Minibinder variants against the sensor histidine kinase RcsC

The target was the sensor histidine kinase RcsC from unclassified Methanosarcinaceae.

Target sequence: MCGIDLGGLIFLGKILLVEDNSMNRELVKDILETFDCDVVGVEDGFKALSLIEKNEFDLILIDINLPKMNGVELAQKIRNSGYKYGKLVALTANECTLSGQRFQDVGFDGHIQKPFQINDFRKKVEKYLS

Starting binder sequence: PSEAEELDAEIAELVAKVMAIARDPRKEAAVLETVDFLKANPFADDDEEASEADKKLINKLLTKSRKKFIKNLEELLVELEAEAAANQ

Predicted complex (target, then binder):
């Protein structure tokens, strides 16, 4: 069997990645681009809010630990702005927010726990893009 | 030794040097986050759920990531050594 499977649809999606750590931002971007996603990376929530005013994303991946505006605050601002395209997903080492709330209760559609295995990450991203 | 083993040995040496002199929690956290990612993603030679094509793609990505991390650690170490010398 050749390595090309045209019967298996590779889902190309437009993804906004919000991550302040430049090494981690480039790493996650490289992973997603390897899986044929179109990725825009930004380092803070203010830049993310500016982008969603004029752009639609199939998925927004938000690191919870952001400077200035943390990821929970960002998710709430996105929901309160009337933005309603695609999914909001937290990237986090935690099972809940820093204040103990469930991610789905503060505006996220789900979360991906860090560190992640690349294949598991791919499967979860494909699920959110579907 | 394989290329993967050589890269991981170089990473371990550089991380040890960086963590020995780093005094900035944000820089330390950034390094440790990447270390944790690499520990969670050994080369995918035995991933039963991945096709051979996917294993090749992932391993190429992991090699690229390791090489980028080495460059970042070398640059950070130069910066940290200069800071340490300036404080003596």
């Amino acid at each position: 069997m050749c390595g090309i499977d045209l019967g298996g649809l590779i889902f190309l999606g437009k993804i906004l990645l919000v991550e302040d750590n430049s090494m981690n931002r480039e790493l996650v971007k490289d992973i997603l681009e390897t899986f044929d996603c179109d990725v825009v990376g930004v380092e803070d929530g203010f830049k993310a809010l500016s982008l969603i005013e004029k752009n639609e994303f199939d998925l927004i991946l938000i690191d919870i630990n952001l400077p200035k505006m943390n990821g929970v605050e960002l998710a709430q601002k996105i929901r309160n702005s009337g933005y309603k395209y695609g999914k909001l997903v937290a990237l986090t080492a935690n099972e809940c927010t820093l204040s103990g709330q469930r991610f789905q209760d503060v505006g996220f559609d789900g979360h991906i726990q860090k560190p992640f295995q690349i294949n598991d990450f791919r499967k979860k991203v494909e699920k959110y893009l579907s | 030794p394989s290329e993967a083993e050589e890269l991981d040995a170089e990473i371990a040496e550089l991380v040890a040097k960086v963590m020995a002199i780093a005094r900035d929690p944000r820089k330390e956290a950034a390094v440790l986050e990447t270390v944790d990612f690499l520990k969670a993603n050994p080369f995918a030679d035995d991933d039963e759920e991945a096709s051979e094509a996917d294993k090749k793609l992932i391993n190429k990505l992991l090699t690229k990531s390791r090489k980028k991390f080495i460059k970042n650690l070398e640059e950070l170490l130069v910066e940290l050594e200069a800071e340490a010398a300036a404080n003596q």

All structures and binding outcomes described here were predicted by computer, and none was measured.

Variant 1. D36A changed binder Asp36 in helix 2, which lay against target Pro115, and D54M changed Asp54 in helix 3, salt-bridged to target Arg122. With both included, predicted binding closely tracked the starting design, which remained the running best. Ala36 still touched Pro115, while Met54 met target Phe35 and Arg122, perhaps offsetting the lost salt bridge with nonpolar contact.

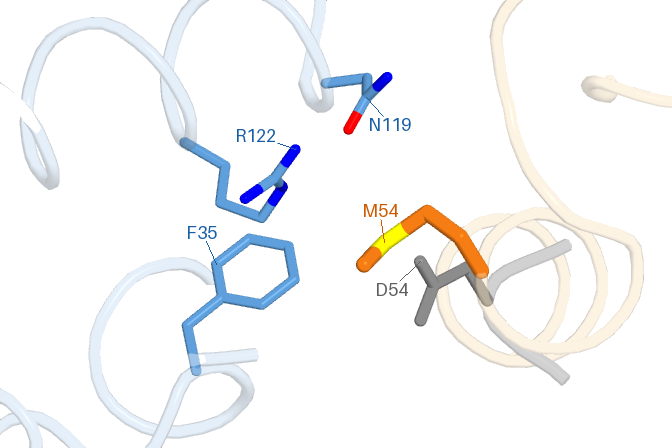
D54M with target Phe35, Asn119 and Arg122, showing the old side chain in gray, the new in orange and target residues in blue. In every panel, a dashed line is a polar contact in that particular model; some don't hold up in repeat predictions, and the text doesn't count them.

Variant 2. I21L changed binder Ile21 in helix 1, which had no lasting target contact, and N72Y changed Asn72 in helix 3, which touched target Met23. The pair strengthened predicted binding and was carried forward. Leu21 stayed out of contact and Tyr72 lay against Met23. An aromatic ring may cover methionine better than a small amide does, but neither edit was tested alone.

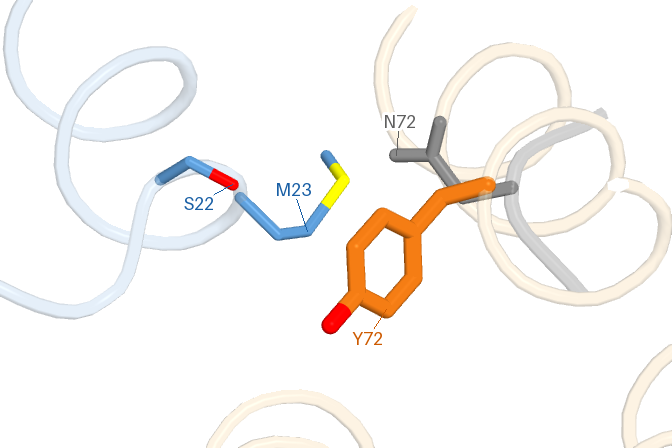
N72Y with target Ser22 and Met23.

Variant 3. A30V enlarged binder Ala30, which sat in helix 2 against target Asn21. Modelling suggested poorer binding than the running best. Val30 still touched Asn21, but binder Glu33 lost its hydrogen bond to target Asn24, possibly because the branched side chain nudged the helix away.

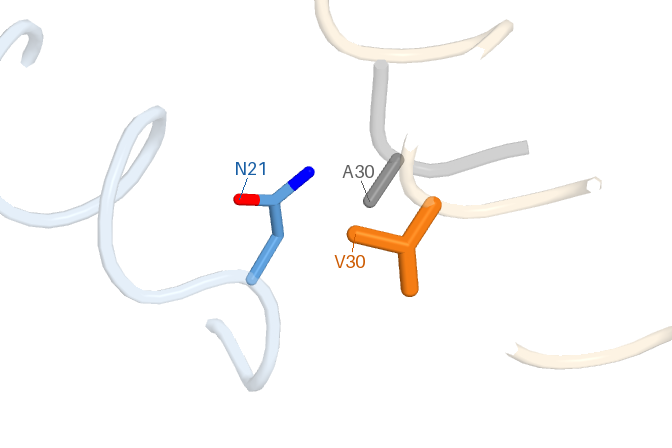
A30V beside target Asn21.

Variant 4. A50L changed binder loop residue Ala50, which only grazed target Asn119. After this edit, the binder showed a loss in predicted affinity. Leu50 pressed against Asn119, but binder Asp36 and Ala40 left target Pro115, and binder Phe37 left target Ile118. The added bulk probably disturbed the seating of helix 2.

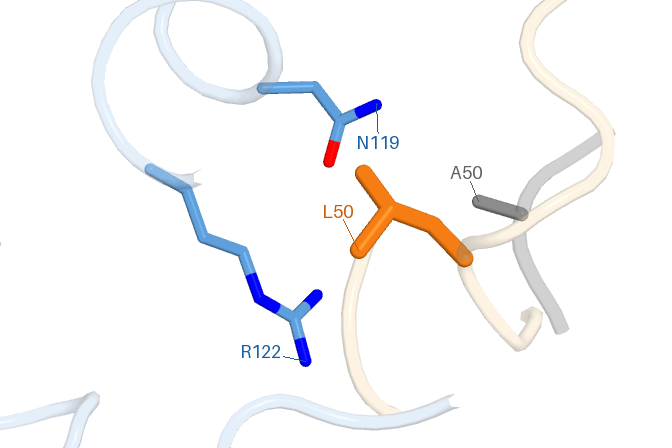
A50L with target Asn119 and Arg122.

Variant 5. A40I changed binder Ala40 in helix 2, which touched target Pro115, and K68R changed Lys68 in helix 3, salt-bridged to target Asp30. As a result, much predicted affinity was lost. Arg68 paired with target Glu26 and Asp30, but the binder shifted, Ile40 held no stable contact, and binder Phe37 left target Ile31. The shift may explain the loss, though neither edit could be singled out.

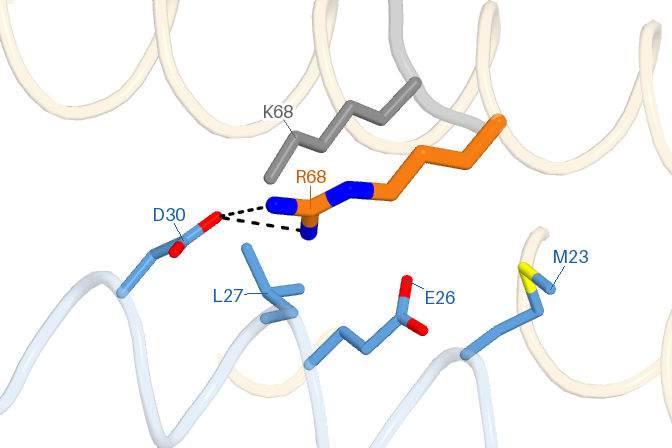
K68R with target Met23, Glu26, Leu27 and Asp30.

Variant 6. A40L replaced the same binder alanine beside target Pro115. With it included, the binder was predicted to track the running best closely. Leu40 reached target Pro115, Phe116 and Gln117 while binder Asp36 lost Pro115, so the changes may have cancelled. The edit was not kept.

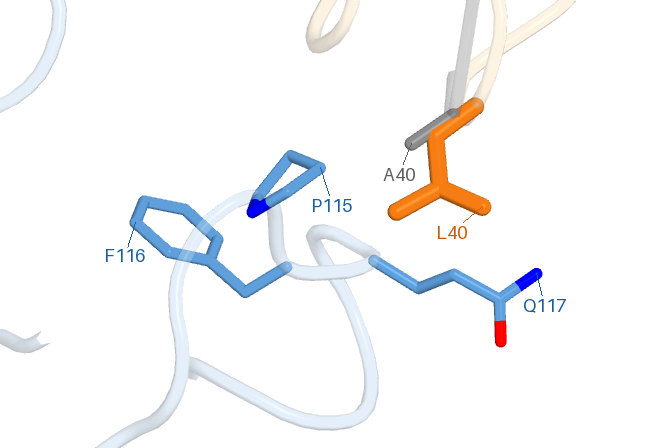
A40L with target Pro115, Phe116 and Gln117.

Variant 7. S65I replaced binder Ser65 in helix 3, which brushed target Met23 and Leu27. It strengthened predicted binding and joined the running best. Ile65 nestled against target Leu27 and Ile31, probably covering a hydrophobic patch that the small, polar serine could not. Elsewhere, binder Arg26 gained a hydrogen bond to the backbone of target Asn65, and binder Tyr72 gained one to target Asn21.

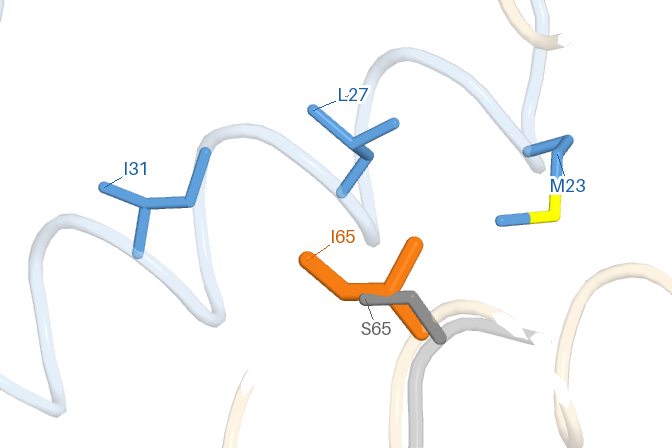
S65I with target Met23, Leu27 and Ile31.

Variant 8. I65L exchanged the binder's new isoleucine, seated on target Leu27 and Ile31, for its isomer. Modelling suggested far poorer binding. Leu65 kept both contacts and added target Asp30, but binder Arg26 lost its hold on target Asp20, Asn65 and Pro67. Leucine branches farther from the backbone, and that shape may have tilted the binder.

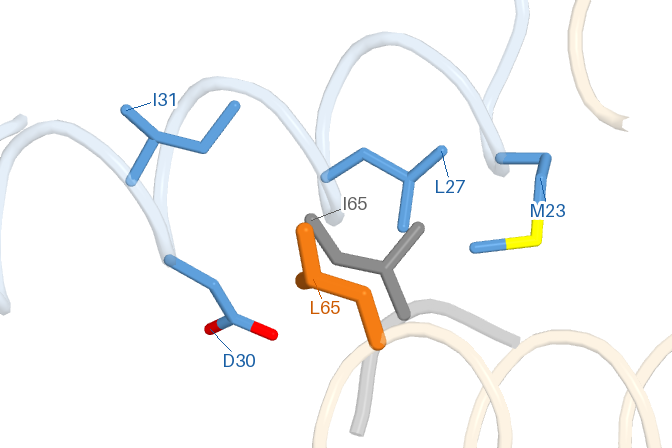
I65L with target Met23, Leu27, Asp30 and Ile31.

Variant 9. D36I made binder Asp36, next to target Pro115, hydrophobic. After the edit, predicted affinity was on a par with the running best, which was retained. Ile36 touched the same proline and nothing new, suggesting that this contact did not depend on charge.

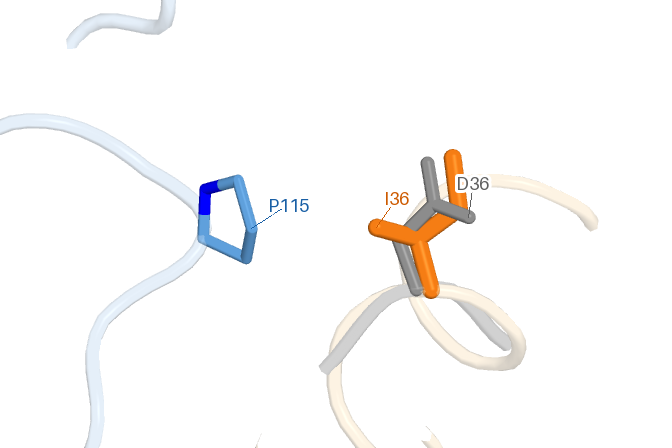
D36I beside target Pro115.

Variant 10. D54Y replaced binder Asp54, which had no persistent target contact in the running best. Predicted affinity was neither gained nor lost as a result, and the edit was set aside. Tyr54 hydrogen-bonded to target Asn119, a bond that may be worth little where water can compete.

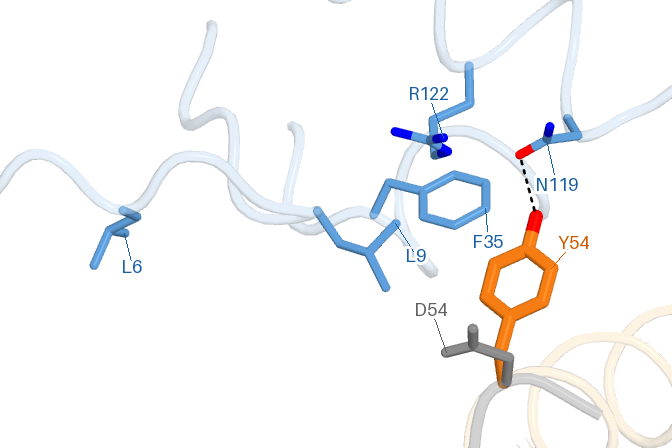
D54Y with target residues including Phe35, Asn119 and Arg122.

Variant 11. K68E reversed the charge of binder Lys68, then salt-bridged to target Glu26 and Asp30. With the reversal included, predicted binding stayed close to the running best, which kept its lysine. Glu68 sat near both acids, where repulsion would be expected. Exposure to solvent may have softened these charge interactions.

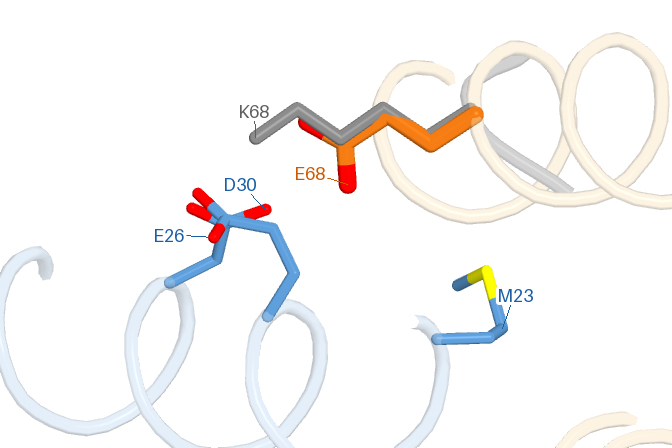
K68E with target Met23, Glu26 and Asp30.

Variant 12. L57T shortened binder Leu57 in helix 3, which rested on target Thr34. It left predicted binding essentially unchanged and was not adopted. Thr57 scarcely reached that residue, so the original contact probably contributed little.

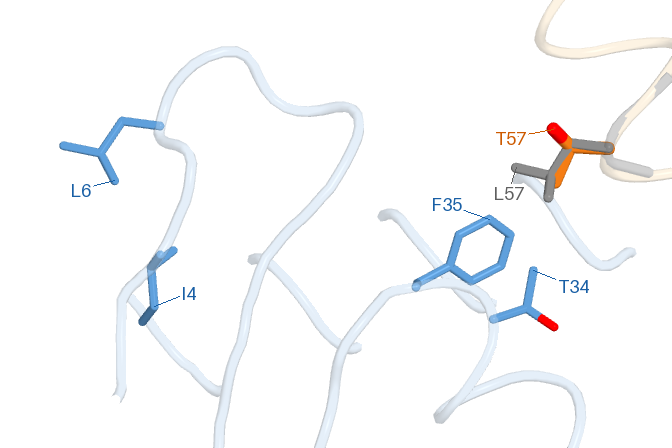
L57T with target Ile4, Leu6, Thr34 and Phe35.

Variant 13. F37K replaced binder Phe37 in helix 2, lodged among target Leu27, Ile31, Phe116 and Ile118. N41Q lengthened binder loop residue Asn41, which hydrogen-bonded to the target backbone at Phe116 and Ile118. Modelling the pair suggested far poorer binding. Lys37 left the hydrophobic cluster to pair with target Glu19, near the like charge of target Lys114, while Gln41 kept both backbone bonds. Losing the ring was the likelier cause, although the edits were not separated.

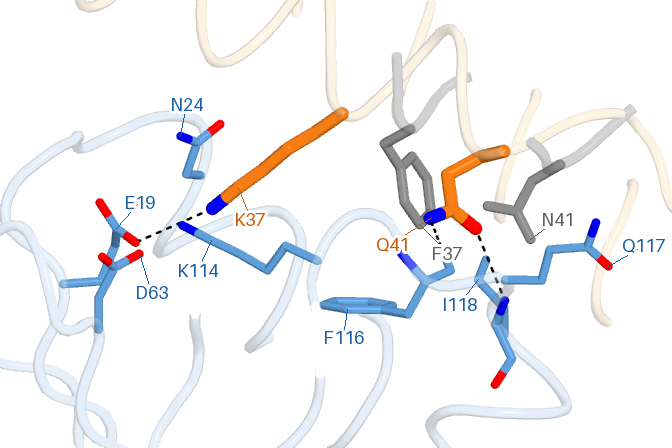
F37K and N41Q with target residues including Glu19, Lys114, Phe116 and Ile118.

Variant 14. L57K put a charge in place of binder Leu57, beside target Thr34. After the edit, the binder showed parity in predicted affinity, and the running best stood. Lys57 lay along target Thr34 and Phe35, its long aliphatic stem plausibly standing in for leucine.

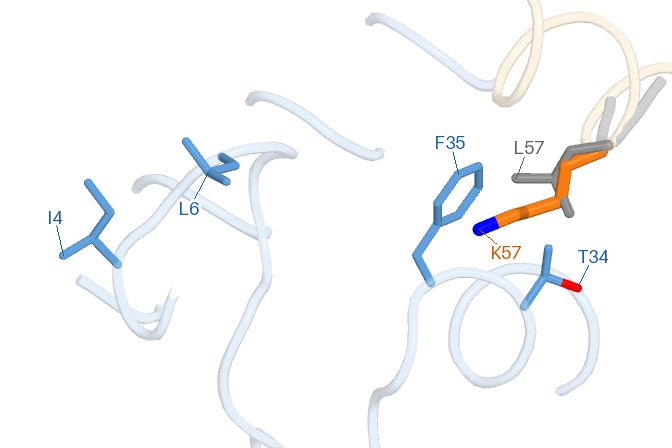
L57K with target Ile4, Leu6, Thr34 and Phe35.

Variant 15. R26F replaced binder Arg26 in helix 2, which formed a salt bridge with target Asp20, bonded to the Asn65 backbone and touched Pro67. F37N removed the binder's ring from the target's hydrophobic cluster. As a result, predicted affinity fell steeply. Phe26 found no lasting partner, and Asn37 only skimmed target Asn24, Leu27, Pro115 and Phe116. Both a polar and a nonpolar anchor appeared to be gone, and their shares of the loss were unknown.

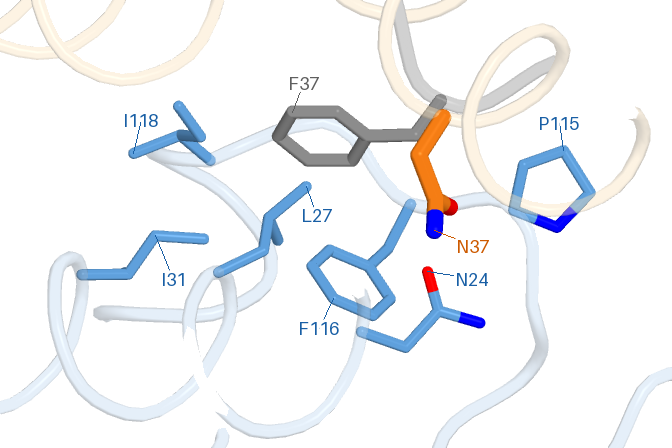
F37N with target residues including Leu27, Ile31, Phe116 and Ile118.

Variant 16. F43S replaced binder Phe43, a loop residue without stable target contact. It strengthened predicted binding and was carried forward. Ser43 did not engage the target either, but binder Asp47 gained a hydrogen bond to target Asn119, and binder Glu49 a salt bridge to target Lys123. The loop may have settled differently, though direct contacts at position 43 offered no explanation.

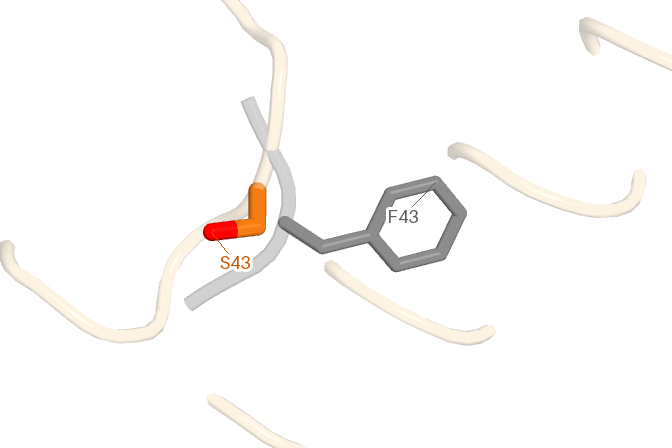
F43S, with no target residue near enough to draw.

Variant 17. E33W replaced binder Glu33 in helix 2, which touched target Asn24 and paired with Lys114 near the target acids Glu19 and Asp63. A40I again enlarged binder Ala40 beside target Pro115. Modelling suggested unchanged binding, and neither edit was kept. Trp33 leaned on Lys114, perhaps trading a salt bridge for less repulsion. Ile40 touched target Pro115, Phe116 and Gln117, so its loss of contact in variant 5 seemed to depend on context.

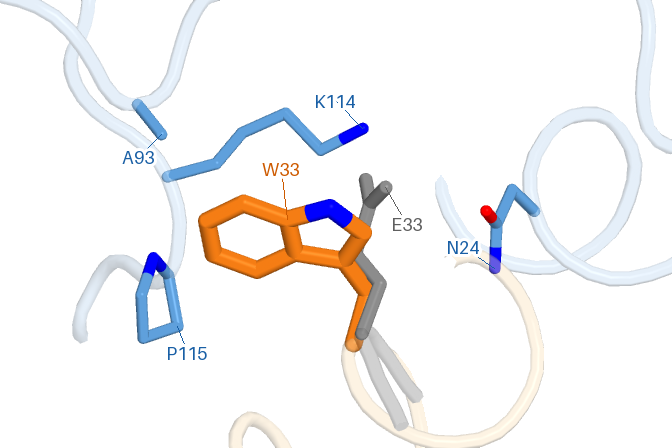
E33W with target Asn24, Ala93, Lys114 and Pro115.

Variant 18. E33D shortened binder Glu33, the partner of target Lys114, and N41M removed the binder amide that bonded to the target backbone at Phe116 and Ile118. After these edits, the binder showed a large loss in predicted affinity. Asp33 hydrogen-bonded to target Asn24 but lost the salt bridge, and Met41 merely touched Ile118. A methionine side chain cannot replace those backbone bonds, a plausible cause, though E33D may have contributed.

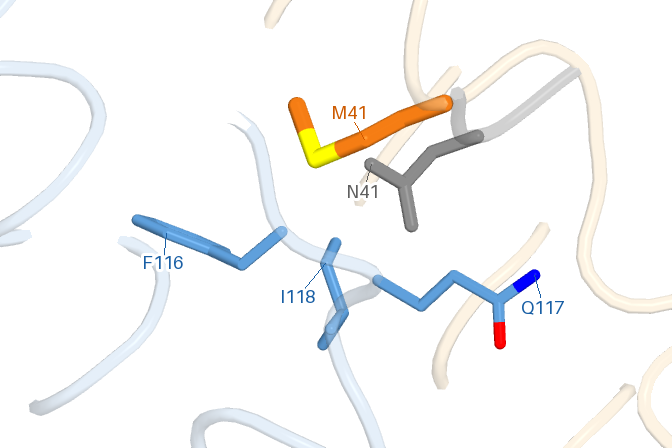
N41M with target Phe116, Gln117 and Ile118.

Variant 19. L61M and F69Y changed binder helix 3, where Leu61 touched target Asp30, Ile31 and Thr34, and Phe69 touched target Met23. Predicted affinity was lost as a result. Met61 exchanged Asp30 for target Ile118, Tyr69 stayed on Met23, and binder Lys64 lost its salt bridge to Asp30. Either edit could have altered how the helix fitted.

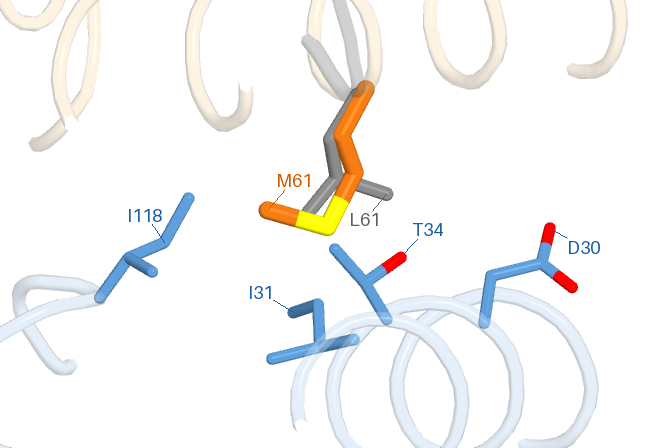
L61M with target Asp30, Ile31, Thr34 and Ile118.

The best design overall was variant 16, carrying I21L, F43S, S65I and N72Y. Its predicted binding was far better than that of the start, and its interface was modelled with confidence.

Final binder sequence: PSEAEELDAEIAELVAKVMALARDPRKEAAVLETVDFLKANPSADDDEEASEADKKLINKLLTKIRKKFIKYLEELLVELEAEAAANQ

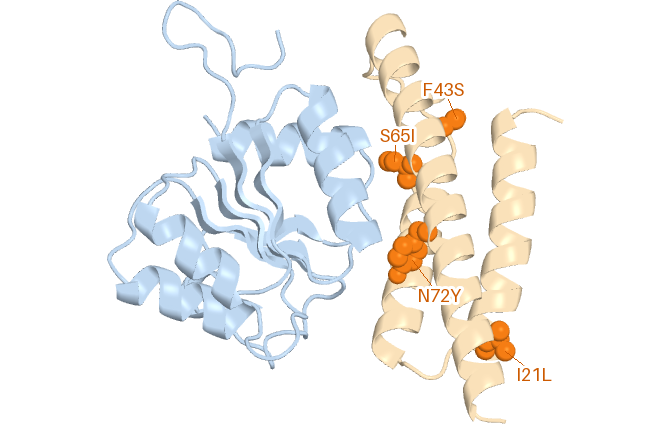
The final complex, with the target in pale blue, the binder in pale orange and side chains that differ from the start as orange spheres.

For this target, the predictions favored hydrophobic cover of its Leu27, Ile31, Phe116 and Ile118, supplied by binder Phe37 and Ile65 with Leu61 alongside. Shape mattered at position 65, where isoleucine outperformed both serine and leucine. Around that core, the favored binder had an amide at 41 to bond with the target backbone, arginine at 26 facing target Asp20, and aromatic rings at 69 and 72 over target Met23. Support for positions 26, 37, 41, 61, 69 and 72 came only from paired edits.

The predictions also favored small binder residues in three places: alanine at 30 and 50, and serine at 43. Binder positions 36, 54, 57 and 68 tolerated changes in charge, and position 40 accepted leucine, all without benefit. The changes to avoid were extra bulk at 30 or 50, leucine at 65, and combinations that removed the ring at 37 or the amide at 41.